Biochemist: The target is a stress-response A/B barrel domain-containing protein from Morchella: MTITHIVMLKYPEGTSEATIKQTLDDAIALKSTCLHPKTGKPYMLSVKAGRDNSPEGIQNGFTHLFVMEFENAEDRDYYVAKDPVHQVYVKMLGALPIGAVMVMDFEGGCY

The starting minibinder is: QQDYEERLELIKEAAEEAVKEDGGTEFEIIYIFKDENGEPVAAVILYEDEDGELQQDAIELDLEN

Computed backbone of the complex, before any changes:
């Protein structure tokens, strides 16, 4: 069963649209730039990113998110802890004035 | 402020050193991270190590200067 990895971002009002676009484009690029250490090939099954547009009004100030899928927990664990491209991406995010980051992961059917 | 080409050259020099430390000789840049001004700050590289195994690394520019 695949692992879904969700990252929600709270950009303060007034954050440059170009900056936001850059960070989401960089996240999307991780699908092609994060390579499995044994195969040398991409191991992220999918990535989607975008601006929140939920009409319910309960986003608690989060403005954007990206969602990634991995074949298994081993690949997700490598991505989070070891992948050098991910490490640079996280460092780049940490240099931005992002108000909050929320991360949640799940495996489908596990309650 | 360093221009795009100067920053990219510094990244390439750092990449060459990192590849040599792992026993490789050549590398390919497959992605460039950029700052808010569009200037390079890091690159993702691919190379073959001394055993011929494909390796990936991310090379960060030292921006203390």

Structural biologist: All structures and binding effects here are computed rather than measured.

Biochemist: The first binder variant has K34A, D57S, A58N and E60R. A58 rests on target P84 and V88, E60 meets target V88 and forms a salt bridge with K91, and the other two only graze the target. Is it harmful or helpful?

Structural biologist: Very harmful, by prediction, with no reliable bound structure. Arginine at 60 may repel target K91 where glutamate attracted it, but the substitutions cannot be separated.

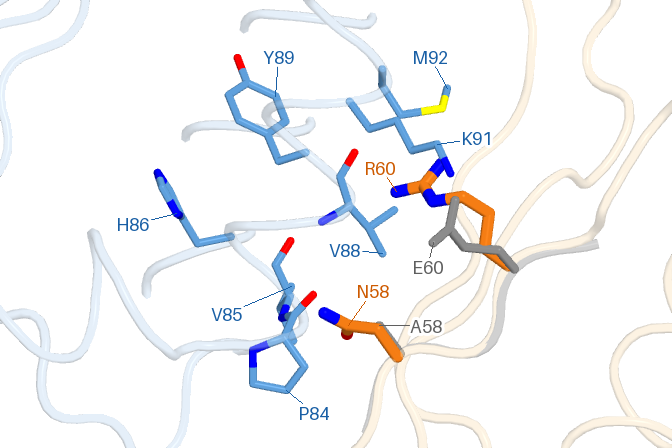
A58N and E60R laid onto the earlier pose near target P84, V88 and K91, with old side chains gray, new ones orange and target residues blue. Throughout, dashed lines are the polar contacts of just the one model drawn; the text follows the consensus of the predictions, so the two can differ.

Biochemist: Is A58V alone, at that contact with target P84 and V88, a gain or a loss?

Structural biologist: A predicted gain, making this the best design so far. Valine keeps both contacts and adds target V85. Its branched side chain probably covers this nonpolar patch better than alanine's single methyl group.

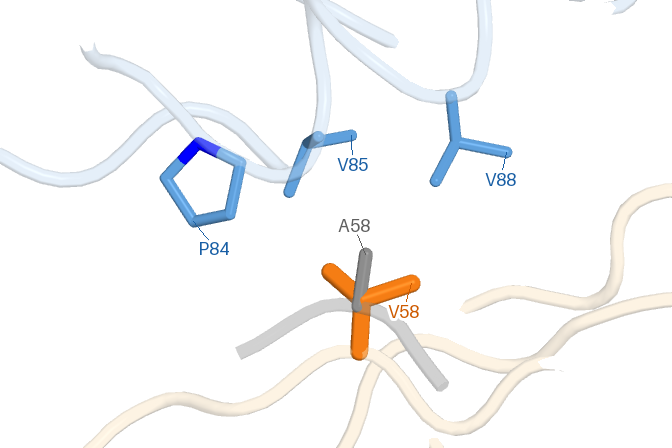
A58V beside target P84, V85 and V88.

Biochemist: Building on that, categorise F33I, K34H and D35I. F33 sits against target D26, V85, V88, Y89 and M92; the other two hydrogen-bond through their backbones to target Q22.

Structural biologist: Strongly affinity-reducing in the prediction, which cannot place the binder with confidence. Isoleucine may fail to fill the space of the flat phenyl ring, though its neighbours change too.

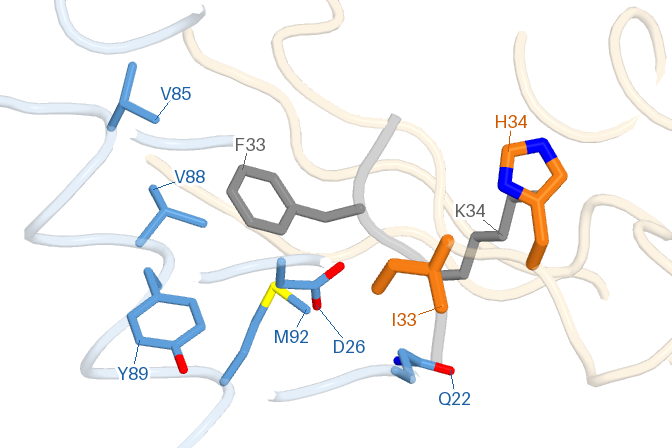
F33I and K34H with target Q22, D26, Y89 and M92.

Biochemist: Take E36L, A42L, V44E and E60K. E36 has no stable contact, A42 grazes target V88, V44 meets V85, and E60 pairs with K91. True or false: this costs binding.

Structural biologist: True, a large loss is predicted, and no dependable complex emerges. Plausible causes are a charge against nonpolar target V85 and a lysine facing target K91.

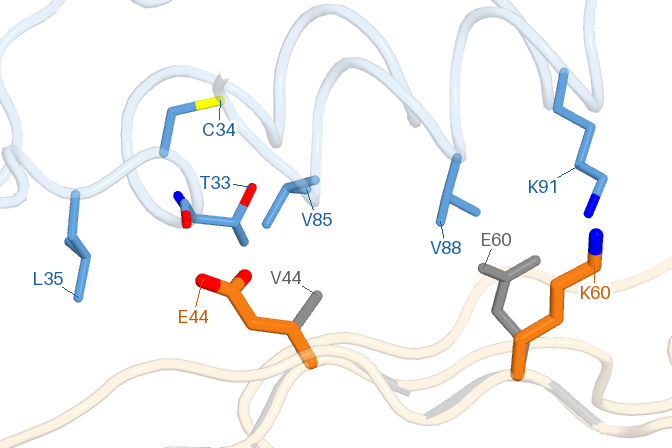
V44E and E60K laid onto the earlier pose near target V85, V88 and K91.

Biochemist: How do Y31A, F33I, Q56M and E60K change affinity? Y31 hydrogen-bonds to target D26 and lies against A29 and T33. Q56 bonds to the target's T33 backbone and touches L35; F33 and E60 sit as before.

Structural biologist: They are expected to lower it sharply, leaving the binding mode unresolved. Two aromatic rings disappear and a charge reverses, so several causes are possible.

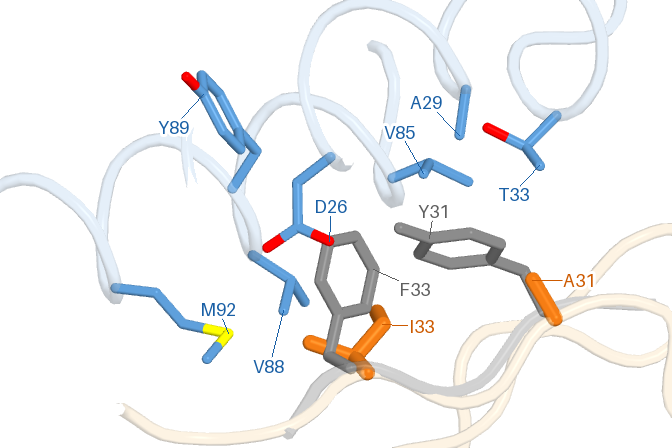
F33I and Y31A laid onto the earlier pose near target D26, A29, T33 and Y89.

Biochemist: Are K34R, D35N and V41A harmful or helpful? The first two positions make backbone hydrogen bonds to target Q22, and V41 touches target M92.

Structural biologist: Helpful, as modelled, and all three are carried forward. R34 keeps its backbone bond, N35 only brushes target Q22, and A41 still meets target M92. These contacts don't explain the gain.

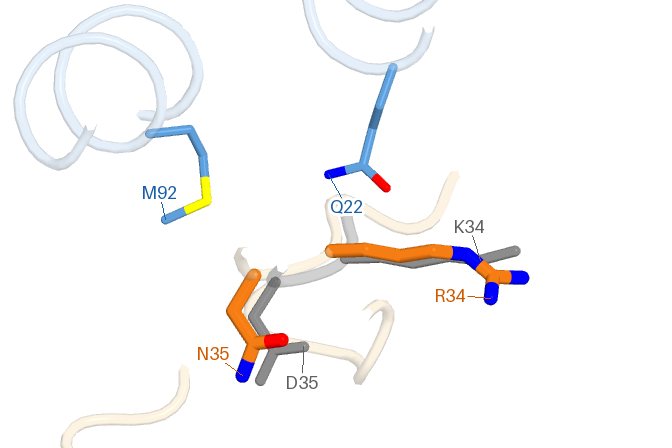
K34R and D35N near target Q22 and M92.

Biochemist: Next come I30Y, E36V, V44M and V58W. On the target, I30 grazes T33, E36 now touches L96, V44 meets V85, and V58 covers P84, V85 and V88. Gain or loss?

Structural biologist: A predicted wash, so none is kept. Y30 reaches target T33 and V85, and M44 spreads across target P84, V85 and V88. However, W58 loses target V85, and Q56 trades target T33 and L35 for P84. The changes may offset one another.

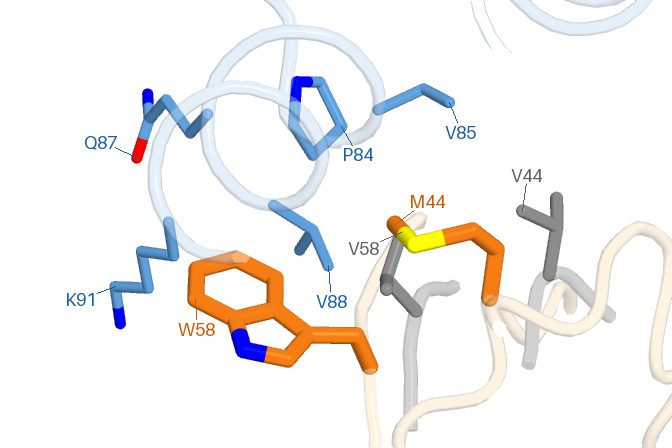
V58W and V44M against target P84, V85 and V88.

Biochemist: Categorise Y31V, F33Y, L46I and V58F. Both original rings contact target D26, F33 and V58 share target V85 and V88, and L46 skims target L35.

Structural biologist: Computed to be severely affinity-reducing, without a trustworthy pose. Position 58 has already accommodated tryptophan, so I suspect the lost ring at 31 or the added hydroxyl in the largely nonpolar site around 33.

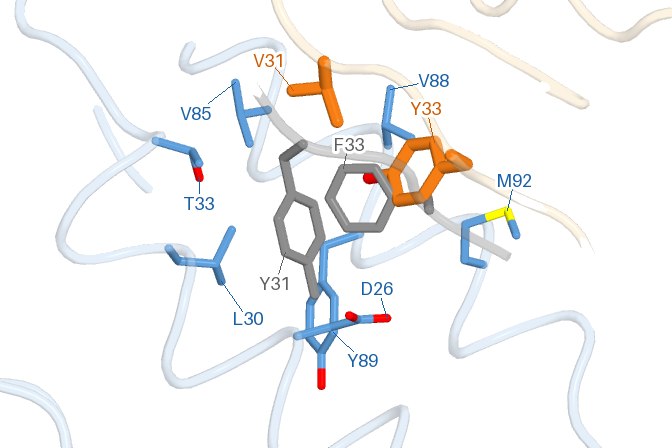
F33Y and Y31V with target D26, T33, V85 and Y89.

Biochemist: Consider F33W, N35T, V58F and E60Y. F33, V58 and E60 surround target V88, E60 also pairs with target K91, and N35 brushes target Q22. True or false: binding suffers.

Structural biologist: True, predicted binding falls steeply, and the binder finds no convincing placement. Tryptophan may be too bulky at 33, and tyrosine at 60 cannot form a salt bridge.

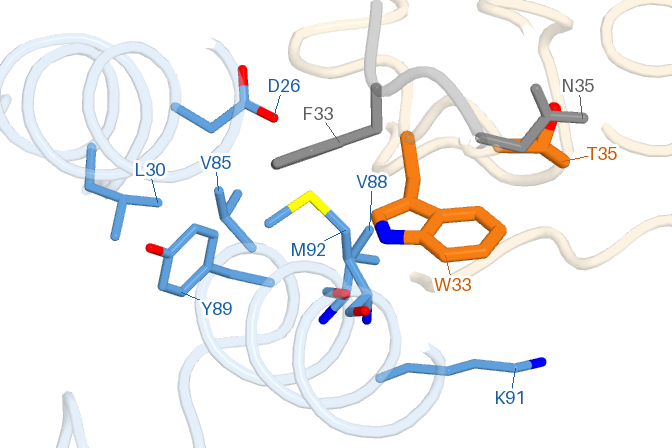
F33W and N35T with target D26, V88, Y89 and M92.

Biochemist: How do Y31I, R34K, E36K and G38Y change affinity? Y31 spans target D26, A29 and T33, R34 bonds to target Q22, E36 touches target L96, and G38 has no lasting partner.

Structural biologist: They probably lower it greatly, by prediction. I31 retains only target T33, and contacts at binder positions 34, 36, 41 and 56 fade. Y38 gains target A18, T19 and Q22, apparently without compensating. Losing tyrosine's ring and hydrogen bond at 31 is a likely contributor.

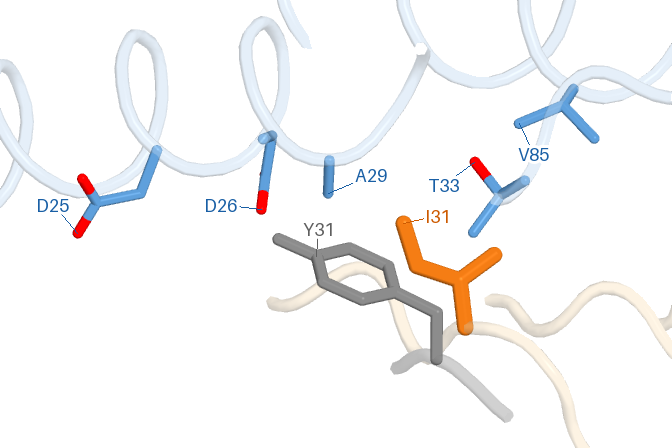
Y31I beside target D26, A29 and T33.

Biochemist: Are E36H, G38E and Q56E harmful or helpful? E36 meets target L96, G38 has no regular contact, and Q56 engages target L35 and the T33 backbone.

Structural biologist: Neither; the prediction is roughly neutral, and they aren't adopted. H36 and E38 only skim the target. E56 keeps target L35 but loses the hydrogen bond, suggesting that this bond is dispensable.

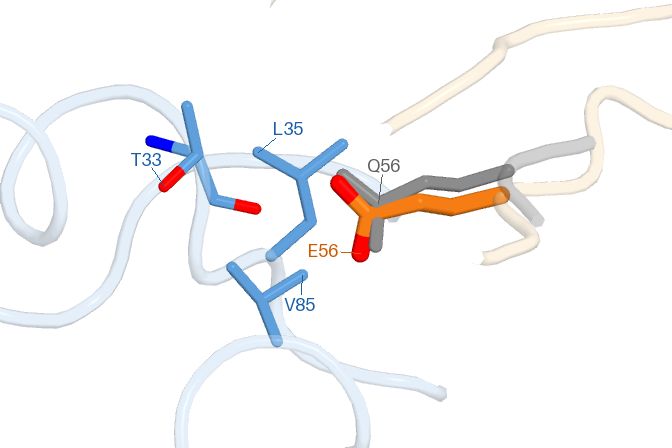
Q56E near target T33, L35 and V85.

Biochemist: A43, on the binder's second strand, has no consistent target contact. Is A43G a gain or a loss?

Structural biologist: Seemingly neither, as computed, so alanine stays. Glycine makes no lasting contact either, so the methyl group probably contributes little to the interface.

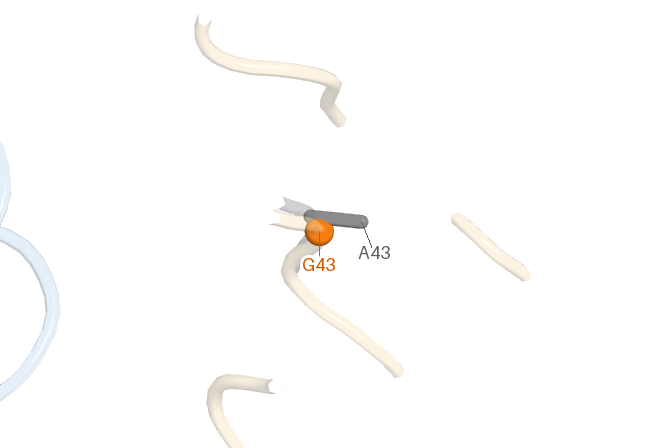
A43G, with no target residue close enough to draw.

Biochemist: Categorise E36L, in the binder loop touching target L96.

Structural biologist: Affinity-neutral in the prediction, and not retained. Leucine also rests on target L96, and binder L63 picks up target K91. A more hydrophobic side chain at 36 seems to offer no advantage.

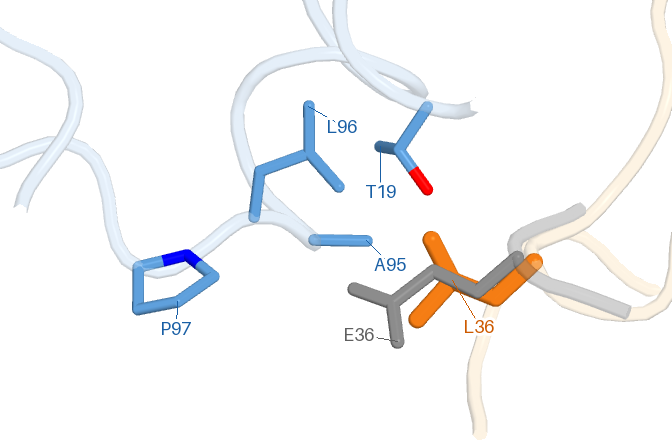
E36L near target T19, A95, L96 and P97.

Biochemist: Now I30L, F33P and A42Q. I30 and A42 graze target T33 and V88 respectively, while F33 reaches from target D26 to M92. True or false: these cost binding.

Structural biologist: True, modelled binding drops. The binder shifts: P33 touches only target V88 and M92, and Y31 leaves target A29 and T33 for V85, V88 and Y89. L30 meets target L35 and V85, while Q42 makes little contact. Y31 seems to move into space the phenyl ring vacates, and proline may also distort the strand.

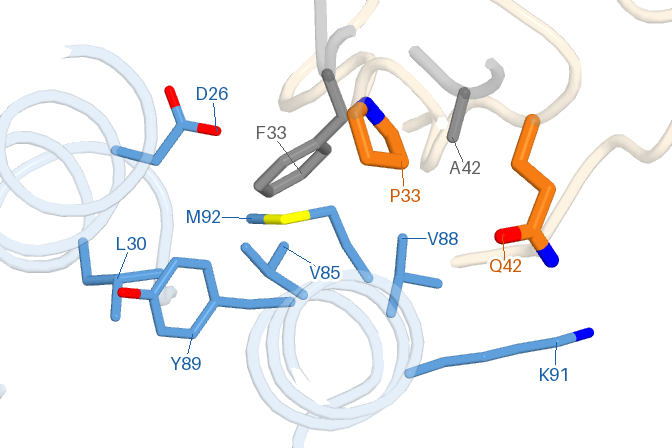
F33P and A42Q with target V85, V88, Y89 and M92.

Biochemist: How do E36Q, A41Q and A42G change affinity? E36 touches target L96, A41 meets target M92, and A42 grazes target V88.

Structural biologist: They are predicted to lower it substantially, with no reliable complex to inspect. Glutamine may fit poorly against target M92, or glycine may loosen the second strand, but both ideas are tentative.

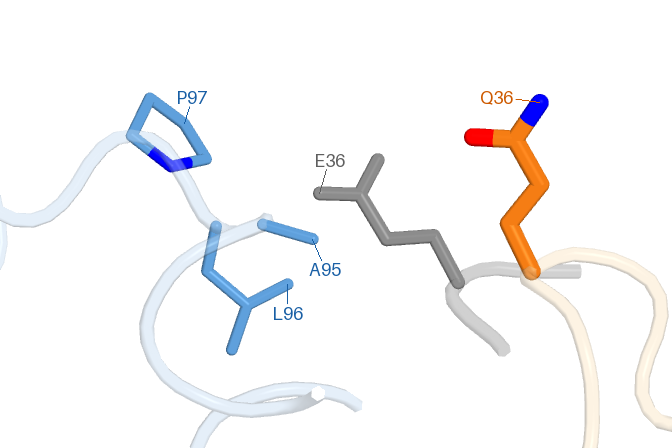
E36Q near target A95, L96 and P97.

Biochemist: Are Q1N, Q2L, A42V and L54Q harmful or helpful? A42 brushes target V88; the others have no persistent contact in the best design so far.

Structural biologist: Helpful, by prediction, and all four are carried forward. V42 now sits against target V88, and Q54 hydrogen-bonds to the target's G40 backbone, although A41 loses target M92 and E60 loses target V88. Better nonpolar packing at 42 is plausible, but no substitution is isolated.

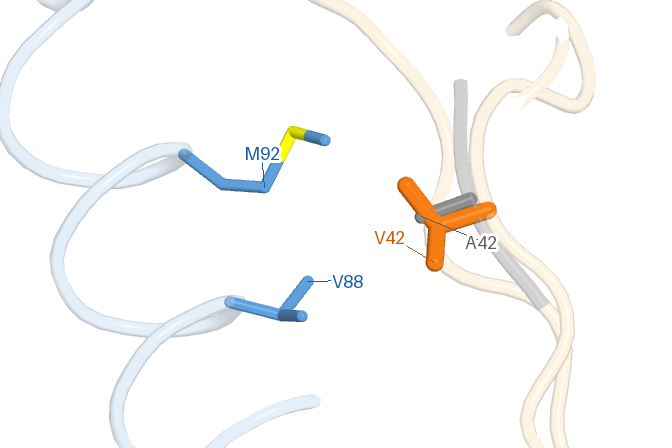
A42V beside target V88 and M92.

Biochemist: Is Q54M, replacing the residue bonded to target G40, a gain or a loss?

Structural biologist: A computed wash, so glutamine stays. Methionine holds no stable contact, which suggests that this hydrogen bond contributes little to the preceding gain.

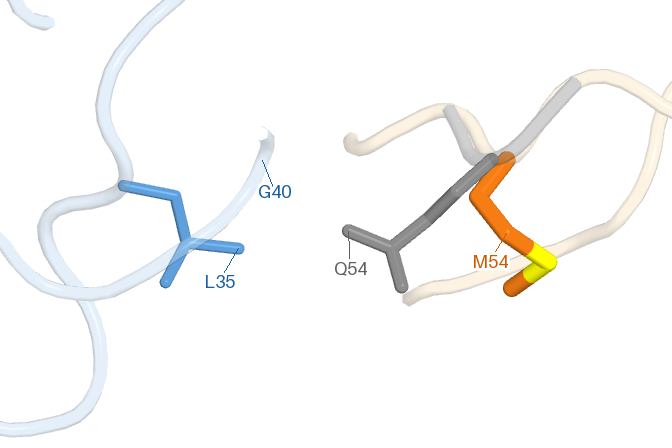
Q54M near target L35 and G40.

Biochemist: Categorise Y31D, E36N, Q54G and V58E. Y31 covers target D26, A29 and T33, E36 grazes target L96, Q54 bonds to target G40, and V58 meets target V88.

Structural biologist: Strongly affinity-reducing, as modelled. D31 keeps only target T33, and binder positions 54 and 56 lose their contacts. N36 bonds to the target's A95 backbone, and E58 lies on target P84 and V88. Aspartate may repel target D26, while glutamate probably suits that nonpolar patch poorly.

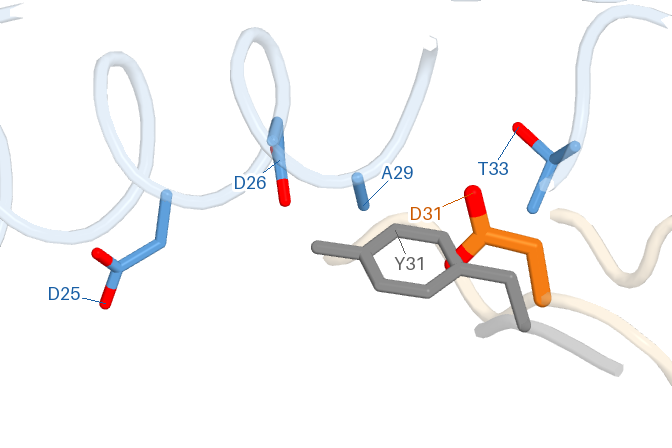
Y31D beside target D25, D26, A29 and T33.

Biochemist: Take Y31F, N35E, Q54M and E60D. The original residues bond to target D26, Q22, G40 and K91 respectively. True or false: this costs binding.

Structural biologist: True, a loss is predicted. F31 preserves the ring's packing but lacks the hydroxyl that bonds to target D26. E35 loses the backbone bond to target Q22, M54 loses target G40, D60 keeps the salt bridge, and E36 gains a bond to target T19. Q54M alone is neutral, so the missing hydroxyl is a reasonable suspect, though positions 35 and 60 may contribute.

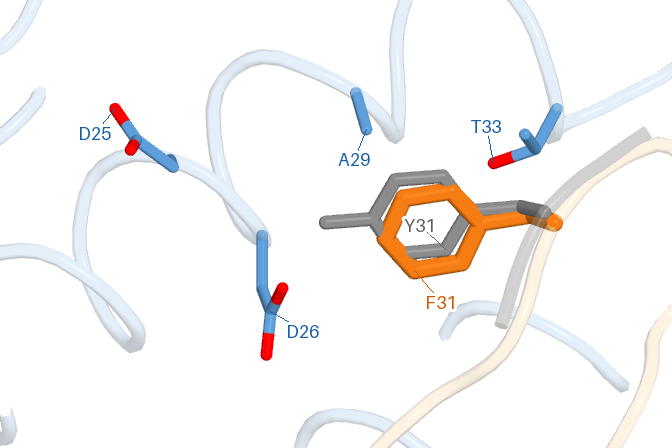
Y31F beside target D26, A29 and T33.

Biochemist: Which design is best overall?

Structural biologist: The one carrying Q1N, Q2L, K34R, D35N, V41A, A42V, L54Q and A58V. It is predicted to bind far better than the start, with a confidently modelled interface: NLDYEERLELIKEAAEEAVKEDGGTEFEIIYIFRNENGEPAVAVILYEDEDGEQQQDVIELDLEN

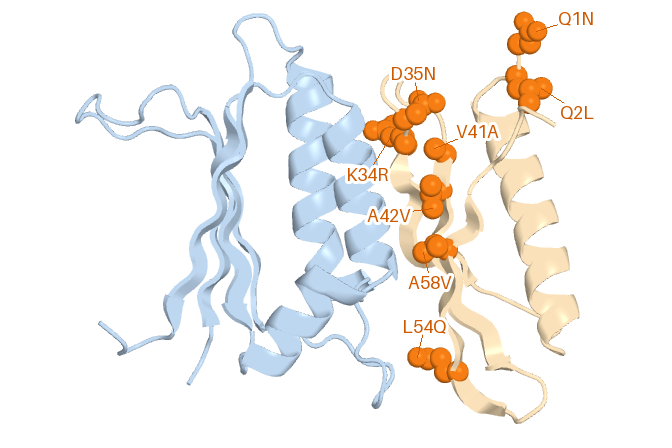
The final complex, with the target pale blue, the binder pale orange and side chains that differ from the start as orange spheres.

Biochemist: What does this target want from a binder?

Structural biologist: The predictions favor strands that lay two aromatic rings against the target's helices. Binder Y31 covers target A29 and T33 and hydrogen-bonds to D26, while binder F33 fits among target D26, V85, V88, Y89 and M92. Every variant replacing either ring fares worse, although each also changes other positions.

Beside the rings, they favor valines at binder positions 42, 44 and 58, over target V85 and V88; only A58V shows its benefit in isolation. Larger nonpolar residues at 44 and 58 can be tolerated without evident gain. An acidic residue at 60 complements target K91, and the backbone at 34 and 35 meets target Q22. The hydrogen bonds from binder positions 54 and 56 appear optional, and position 36 accepts varied side chains.

The predictions argue against shrinking or enlarging the two rings, putting charges on the nonpolar patch through positions 44 or 58, and placing a positive residue opposite target K91.